Researcher: How does a minibinder hold a site that mixes exposed aromatic rings and acidic side chains on helices with an extended stretch where arginines alternate with greasy residues? The target is a helix-turn-helix transcriptional regulator from Streptomyces.

Target: MRNLRVRLPQQDDADPEREMSYDIAQQVFEERTALGLTQGELAERSGTKQPAISGIESAKKLPTLGLLLRIAAALDRRLVIRFEKIKDSE

Starting binder: MKLEEVVALLKERFKDISAAIPSNDDVYIAFLKINGRSLYIVNDKKNTDLFGMKPWGALEKSDLQTIIDAVAEVAPNGELIIGPPSNQ

This is the structural model for those sequences.
Amino acid sequence: MRNLRVRLPQQDDADPEREMSYDIAQQVFEERTALGLTQGELAERSGTKQPAISGIESAKKLPTLGLLLRIAAALDRRLVIRFEKIKDSE
Amino acid sequence: MKLEEVVALLKERFKDISAAIPSNDDVYIAFLKINGRSLYIVNDKKNTDLFGMKPWGALEKSDLQTIIDAVAEVAPNGELIIGPPSNQ
Repeated sequence: MRNLRVRLPQQDDADPEREMSYDIAQQVFEERTALGLTQGELAERSGTKQPAISGIESAKKLPTLGLLLRIAAALDRRLVIRFEKIKDSE
Repeated sequence: MKLEEVVALLKERFKDISAAIPSNDDVYIAFLKINGRSLYIVNDKKNTDLFGMKPWGALEKSDLQTIIDAVAEVAPNGELIIGPPSNQ
């Protein structure tokens, strides 16, 4: 009999840096492949090297904001950053 | 690897699916697009019964249940942490 526990994240599950790296990695991968670009081609357009793109897309490390801005421009995208309020307890 | 088993099941059960599994030293991660909706699934390398997923936008309930069932088949005594949608 299957007993898989399904739950929402709790406070101690939070790892916002890793979660952000997954979100960025997926978006860069999807945008790059939609354009038919290789990682090396995206690296050239972004003024960086292919290992940097590979590391971002495999969620190994967060890019600097400066690099992320160049990647967004190379993907013909505008980077939007917002601070949103965490849900009030009352 | 349990994550590859989950992805294989999902490819059998969804007609409109694409998947990529990049190499990562700390976790197994799969980037998925299912019926036009992006999500990722992670599987802990040290505790392979521990999964997490985060949908980009609202999944249909039947699609979510299909994913839960696939994880349950691969890890019947495991745990799946589902994060909220990334927008709003």

Modeller: Structures and binding outcomes here are all computed, not measured. Each round is compared with the template, the best design so far.

Researcher: Are the binder swaps Glu79 to Leu and Leu80 to Phe likely to strengthen binding?

Modeller: No, they are predicted to be neutral, so the template stays. Leu79 still lies against target Arg5 and Arg7 but gives up both salt bridges. Phe80 keeps the contact with target Leu4 and the backbone hydrogen bonds that pair the two strands.

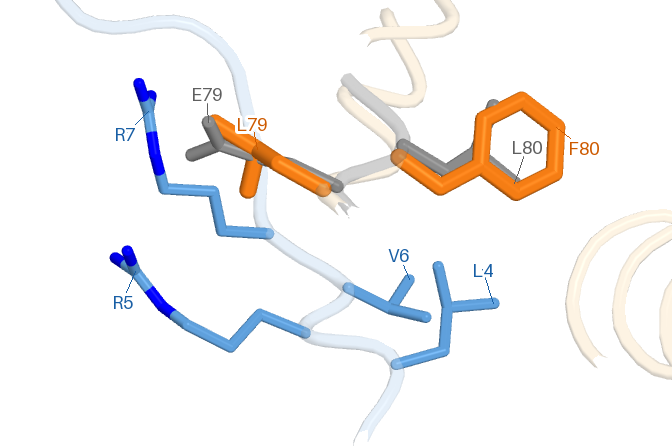
Glu79 to Leu and Leu80 to Phe beside target Leu4, Arg5 and Arg7, with old side chains gray, new ones orange and target residues blue. The close-ups each come from a single predicted structure, whose polar contacts are dashed; the text goes by what most predictions agree on, which may be fewer bonds.

Researcher: Give a verdict on Tyr40 to Arg with Gly52 to Lys: tighter, looser or the same?

Modeller: Tighter, by prediction, and this becomes the template. Like the tyrosine, Arg40 rests on target Tyr22, but it adds salt bridges to target Glu19 and Asp23. Lys52 only grazes target Asp13, and binder Asp26 gains a bridge to target Arg18. Matching the acidic patch probably helps, though neither swap is tested alone.

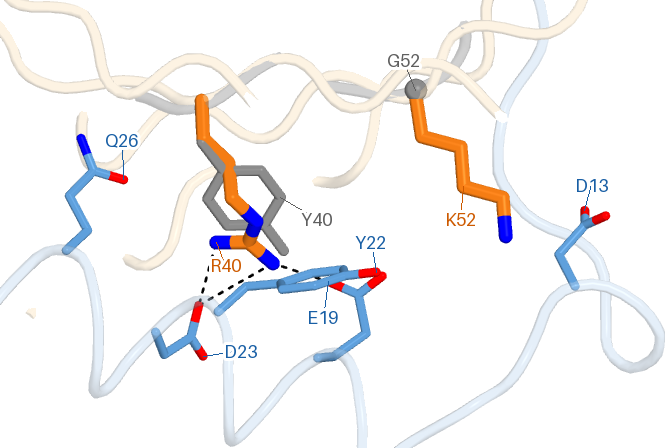
Tyr40 to Arg and Gly52 to Lys with target Asp13, Glu19, Tyr22 and Asp23.

Researcher: Does Leu39 to Met weaken or strengthen the grip?

Modeller: Neither, the modelled grip is essentially unchanged, and leucine stays. Both residues bond to target Gln26 through their backbone, which may explain the indifference.

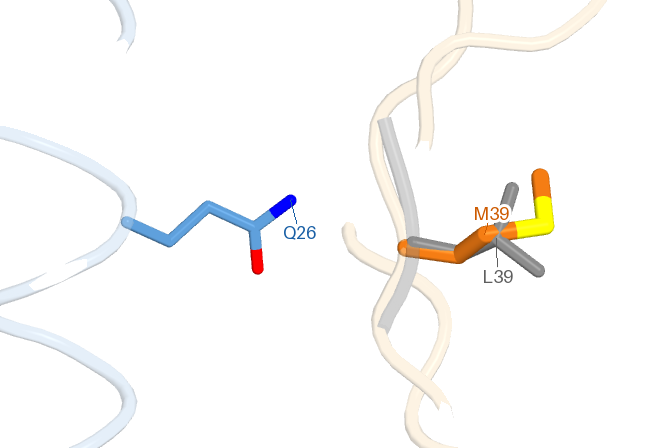
Leu39 to Met beside target Gln26.

Researcher: Is Asp69 to His with Asn77 to Leu likely to strengthen binding?

Modeller: No, the pair is predicted to weaken it and is dropped. Leucine cannot make asparagine's side-chain hydrogen bond to target Asn3, and His69 loses a faint contact with target Arg2. Binder Trp56 also leaves target Asp23. Either swap could be responsible.

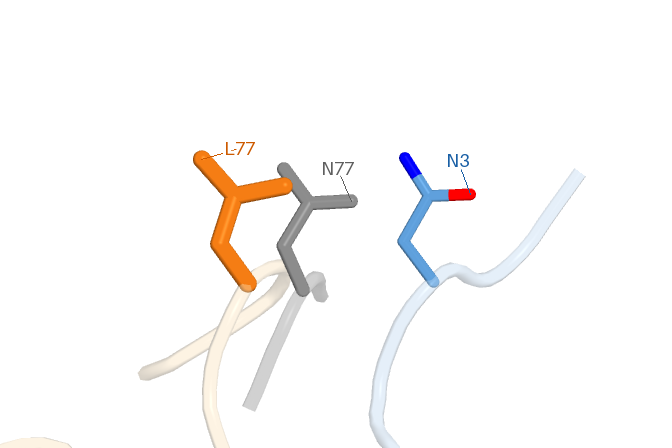
Asn77 to Leu beside target Asn3.

Researcher: Your verdict on Phe31 to Ala with Leu80 to Arg?

Modeller: Far looser in the prediction, so both are discarded. Phe31 covered target Ala25, Gln26 and Phe29, while Leu80 sat against target Leu4. The variant cannot be placed reliably, so its contacts are unknown. Stripping one hydrophobic patch while charging another is a plausible cause.

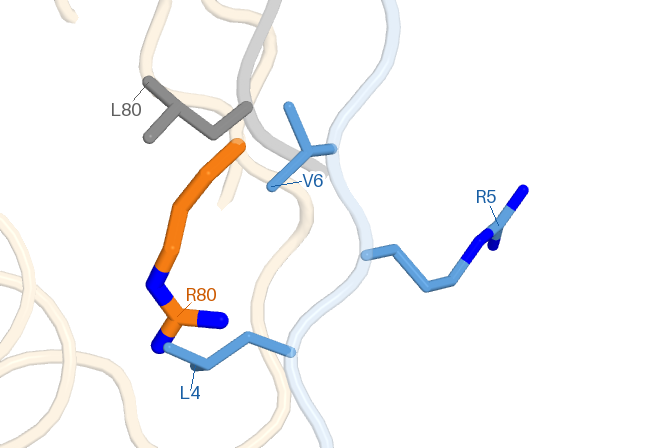
Leu80 to Arg with target Leu4, Arg5 and Val6.

Researcher: Does Ala72 to Leu weaken or strengthen the grip?

Modeller: It greatly weakens the predicted grip, and alanine stays. Both side chains reach target Leu4 from the binder's second helix, so the contacts don't explain the loss. Crowding is one possibility.

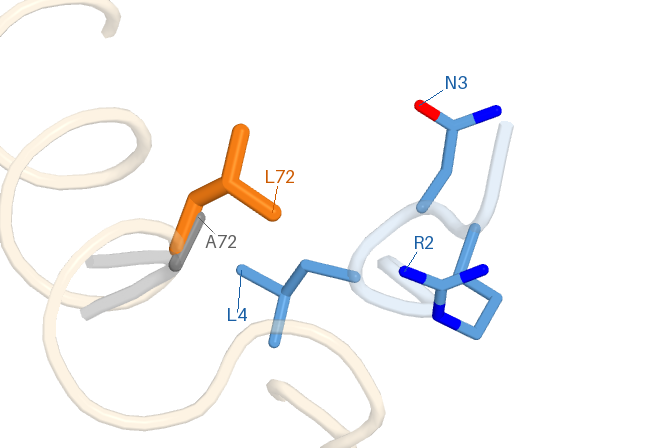
Ala72 to Leu with target Arg2, Asn3 and Leu4.

Researcher: Are Asp26 to Thr and Ala72 to Trp likely to improve binding?

Modeller: No, weaker binding is expected, and neither is kept. Thr26 trades the loop's salt bridge with target Arg18 for a hydrogen bond. Trp72 touches target Arg2 as well as Leu4, but binder Leu80 loses its packing against Leu4. This pair costs less than Leu72 alone, so bulk cannot be the whole story.

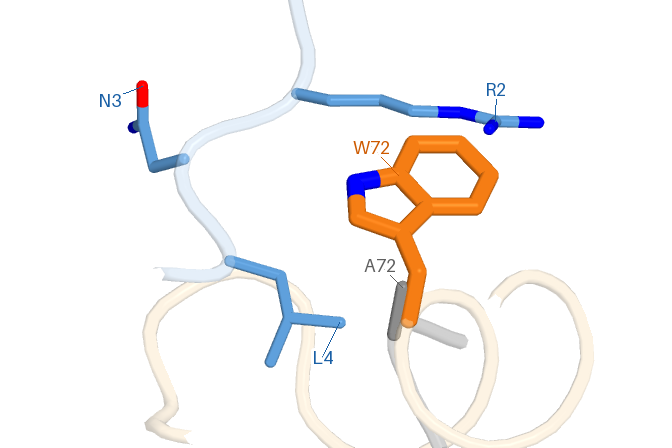
Ala72 to Trp with target Arg2, Asn3 and Leu4.

Researcher: Phe31 to Leu with Trp56 to Lys: tighter, looser or the same?

Modeller: Looser, as modelled, so the template stands. Leu31 keeps target Gln26 and Phe29 but misses Ala25. Lys56 forms a salt bridge with target Glu30 in place of tryptophan's contacts with Asp23, Gln26 and Gln27. Binder Leu39 also loses its backbone bond. The two swaps' effects can't be separated here.

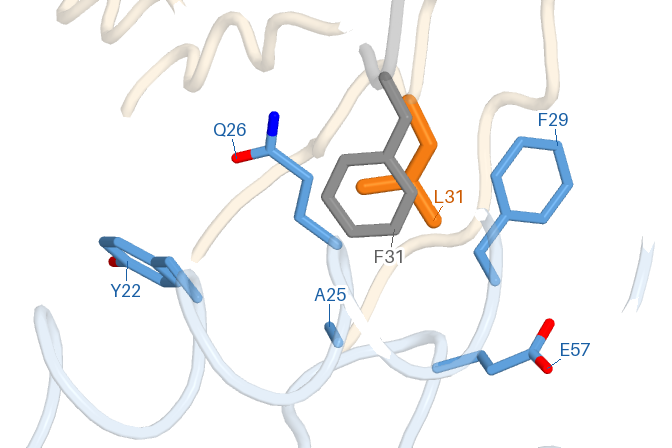
Phe31 to Leu with target Ala25, Gln26 and Phe29.

Researcher: Does Pro22 to Lys weaken or strengthen the hold?

Modeller: It strengthens the predicted hold and joins the template. Proline, in the binder's first strand, touched only target Ser58. Lysine also lies along target Phe29 and Glu57, forming a salt bridge with the latter. The added contact apparently outweighs the like charge of nearby target Arg32.

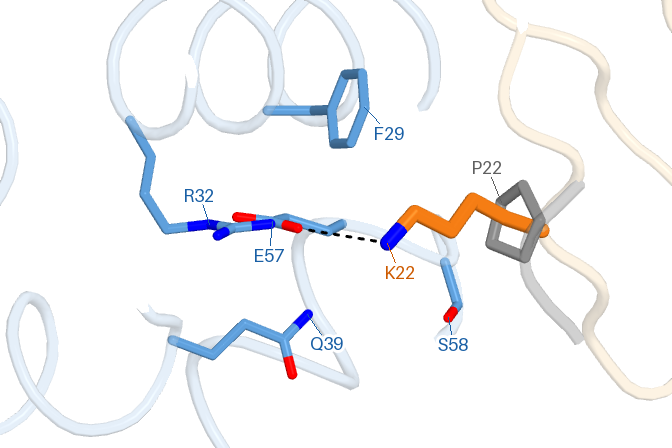
Pro22 to Lys with target Phe29, Arg32, Glu57 and Ser58.

Researcher: Is Met1 to Ser with Asn77 to Asp likely to strengthen binding?

Modeller: No, the computed effect is neutral, and neither is kept. Binder position 1 has no lasting target contact either way. Asp77 hydrogen-bonds to target Asn3, which asparagine only brushes in this template, while binder Trp56 slips off target Asp23.

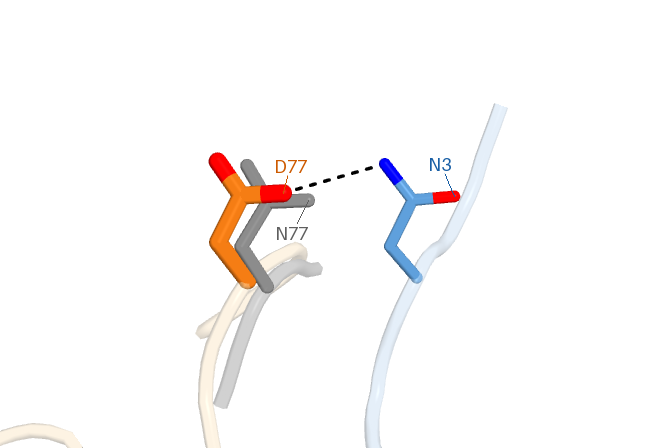
Asn77 to Asp beside target Asn3.

Researcher: Give a verdict on Lys22 to Phe with Ile82 to Val.

Modeller: The same predicted binding, so the template stays. Phe22 covers the same three target residues as lysine, shedding both the salt bridge and the repulsion, which suggests that coverage may matter more than charge there. Val82 keeps its backbone bond to target Arg7 but no longer reaches Val6.

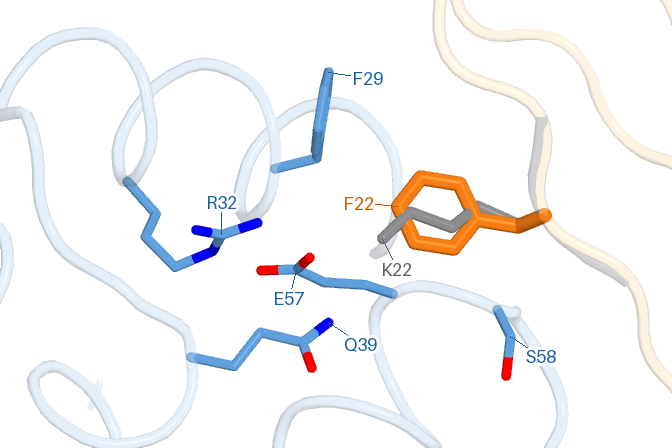
Lys22 to Phe with target Phe29, Arg32, Glu57 and Ser58.

Researcher: Do Phe31 to Leu and Ser38 to Pro weaken or strengthen the grip?

Modeller: They weaken the modelled grip and are dropped. Leu31 again misses target Ala25. Pro38 touches target Glu30 without serine's hydrogen bond, and proline generally suits strands poorly. Binder Lys33 gains a bridge to Glu30, but binder Trp56 loses its packing.

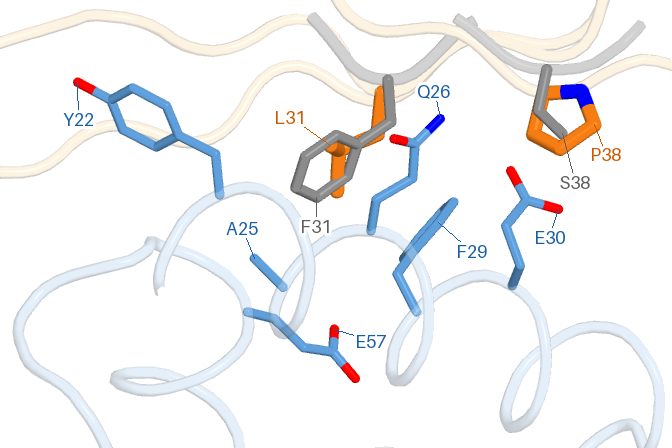
Phe31 to Leu and Ser38 to Pro with target Ala25, Gln26, Phe29 and Glu30.

Researcher: Is Phe31 to Gln with Glu79 to Tyr likely to strengthen binding?

Modeller: No, much weaker binding is predicted, and the template holds. Gln31 retains only target Gln26, abandoning hydrophobic Ala25 and Phe29. Tyr79 touches target Arg5 but loses Arg7 and both salt bridges. Losing those bridges was tolerated earlier, so suspicion falls on position 31, without proof.

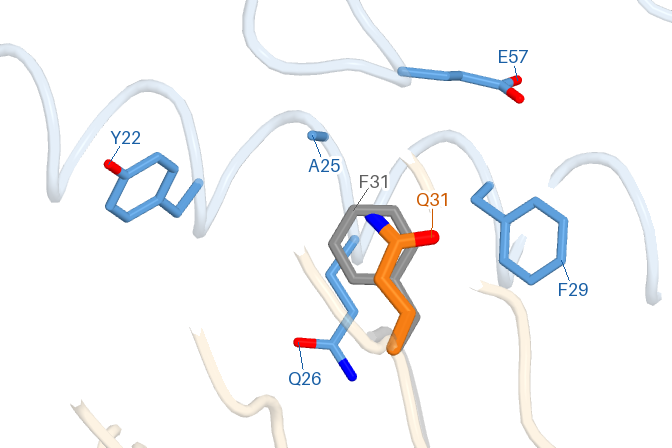
Phe31 to Gln with target Ala25, Gln26 and Phe29.

Researcher: Leu80 to Gln alone: tighter, looser or the same?

Modeller: Looser, by prediction, so leucine stays. Gln80 preserves the strand pairing but touches target Val6 instead of Leu4, and binder Val71 loses Leu4 too. A polar amide seems to unsettle this greasy cluster, consistent with the phenylalanine and arginine rounds.

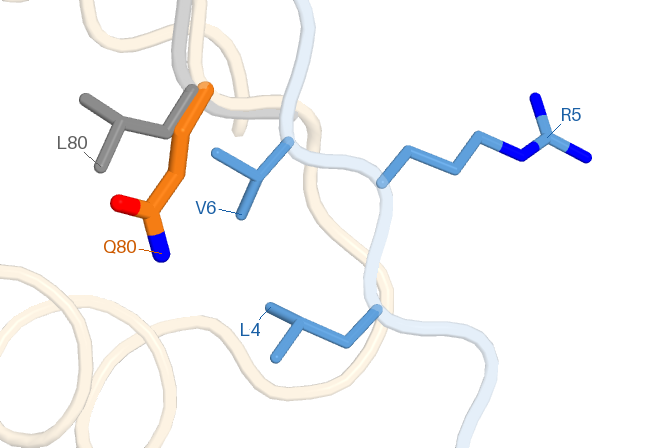
Leu80 to Gln with target Leu4, Arg5 and Val6.

Researcher: What do Asn24 to Gln and Glu73 to Trp do to the grip?

Modeller: They weaken it sharply in the model and are discarded. Asn24 bonded to the backbone of target Ser58 and Ala59. The longer glutamine keeps Ala59 but exchanges Ser58 for target Arg18, and binder Lys22 loses its packing against target Phe29 and Glu57. Trp73 still touches target Arg2, though without a complementary charge. Both swaps may contribute.

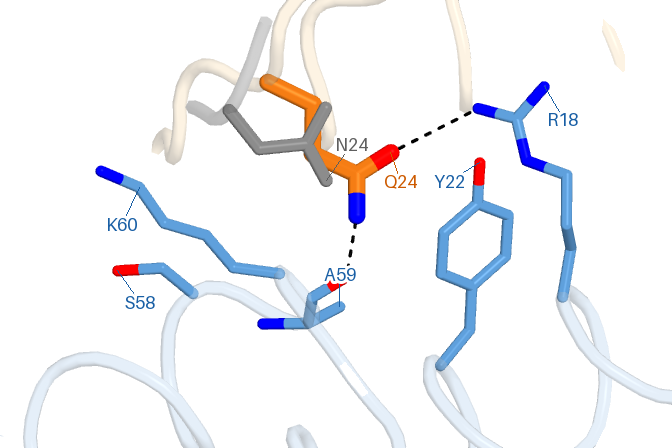
Asn24 to Gln with target Arg18, Ser58, Ala59 and Lys60.

Researcher: Is Trp56 to Arg likely to strengthen binding?

Modeller: No, it is predicted to be neutral, and the template is unchanged. This loop residue gives up target Asp23, Gln26 and Gln27 for a salt bridge with Glu30, apparently an even trade.

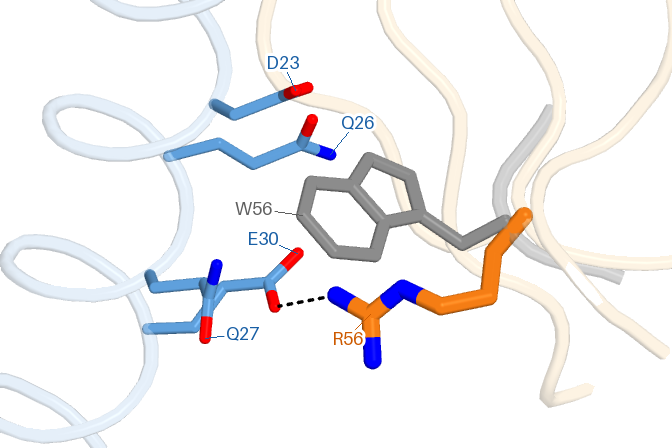
Trp56 to Arg with target Asp23, Gln26, Gln27 and Glu30.

Researcher: Your verdict on Leu39 to Glu with Leu80 to Phe?

Modeller: The same, as computed, so neither is adopted. Glu39 keeps the backbone bond to target Gln26, and Phe80 again supplies a hydrophobic partner for target Leu4. Elsewhere, binder Lys33 gains a bridge to target Glu30 while binder Asn24 and Trp56 lose some packing.

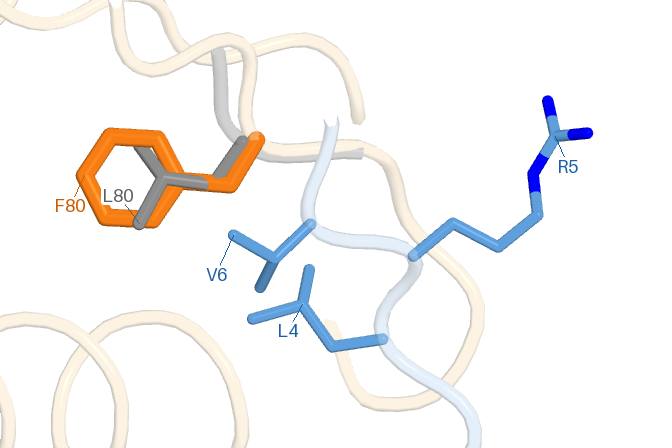
Leu80 to Phe with target Leu4, Arg5 and Val6.

Researcher: Does Trp56 to Arg with Gly57 to Glu weaken or strengthen the grip?

Modeller: It strengthens the predicted grip, and both swaps enter the template. Arg56 again replaces tryptophan's contacts with a bridge to target Glu30. That alone was neutral, so the binder's new Glu57 makes the difference, at least alongside arginine. Like the glycine, it has no steady target contact, so the contacts don't explain the gain. It may stabilize the loop.

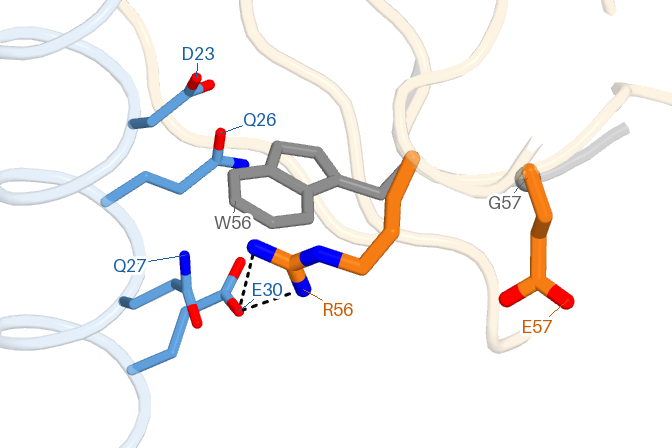
Trp56 to Arg and Gly57 to Glu with target Asp23, Gln26, Gln27 and Glu30.

Researcher: Which design comes out best overall?

Modeller: That one, carrying Pro22 to Lys, Tyr40 to Arg, Gly52 to Lys, Trp56 to Arg and Gly57 to Glu. It is predicted to bind far better than the start, with a confidently modelled interface.

Final binder: MKLEEVVALLKERFKDISAAIKSNDDVYIAFLKINGRSLRIVNDKKNTDLFKMKPREALEKSDLQTIIDAVAEVAPNGELIIGPPSNQ

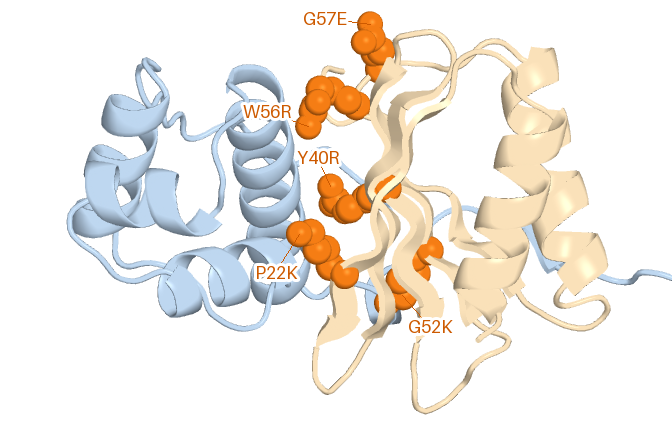
The final complex, with the target pale blue, the binder pale orange and side chains that differ from the start as orange spheres.

Researcher: So what does this target want from a binder?

Modeller: Along its extended stretch, the predictions favor backbone pairing through binder positions 76, 78, 80 and 82. Target Leu4 is best met by a hydrophobic residue at 80, leucine or phenylalanine, with Val71 and a small Ala72 alongside. The salt bridges from binder Glu79 appear dispensable.

On the helical face, they favor phenylalanine at binder 31 over target Ala25 and Phe29, and binder Val27, Ile29 and Val42 around target Tyr22. Complementary charges surround these: arginine at 40 for target Glu19 and Asp23, aspartate at 26 for target Arg18, and arginine at 56, accompanied by glutamate at 57, for target Glu30. Binder position 22 suits a side chain large enough to reach target Phe29 and Glu57, while 39 works through its backbone and tolerates variety.

The predictions argue against enlarging Ala72 or making position 80 polar. On the less certain evidence of paired swaps, they also discourage shrinking Phe31 or disturbing the hydrogen bonds made by short polar side chains at binder positions 24, 38 and 77.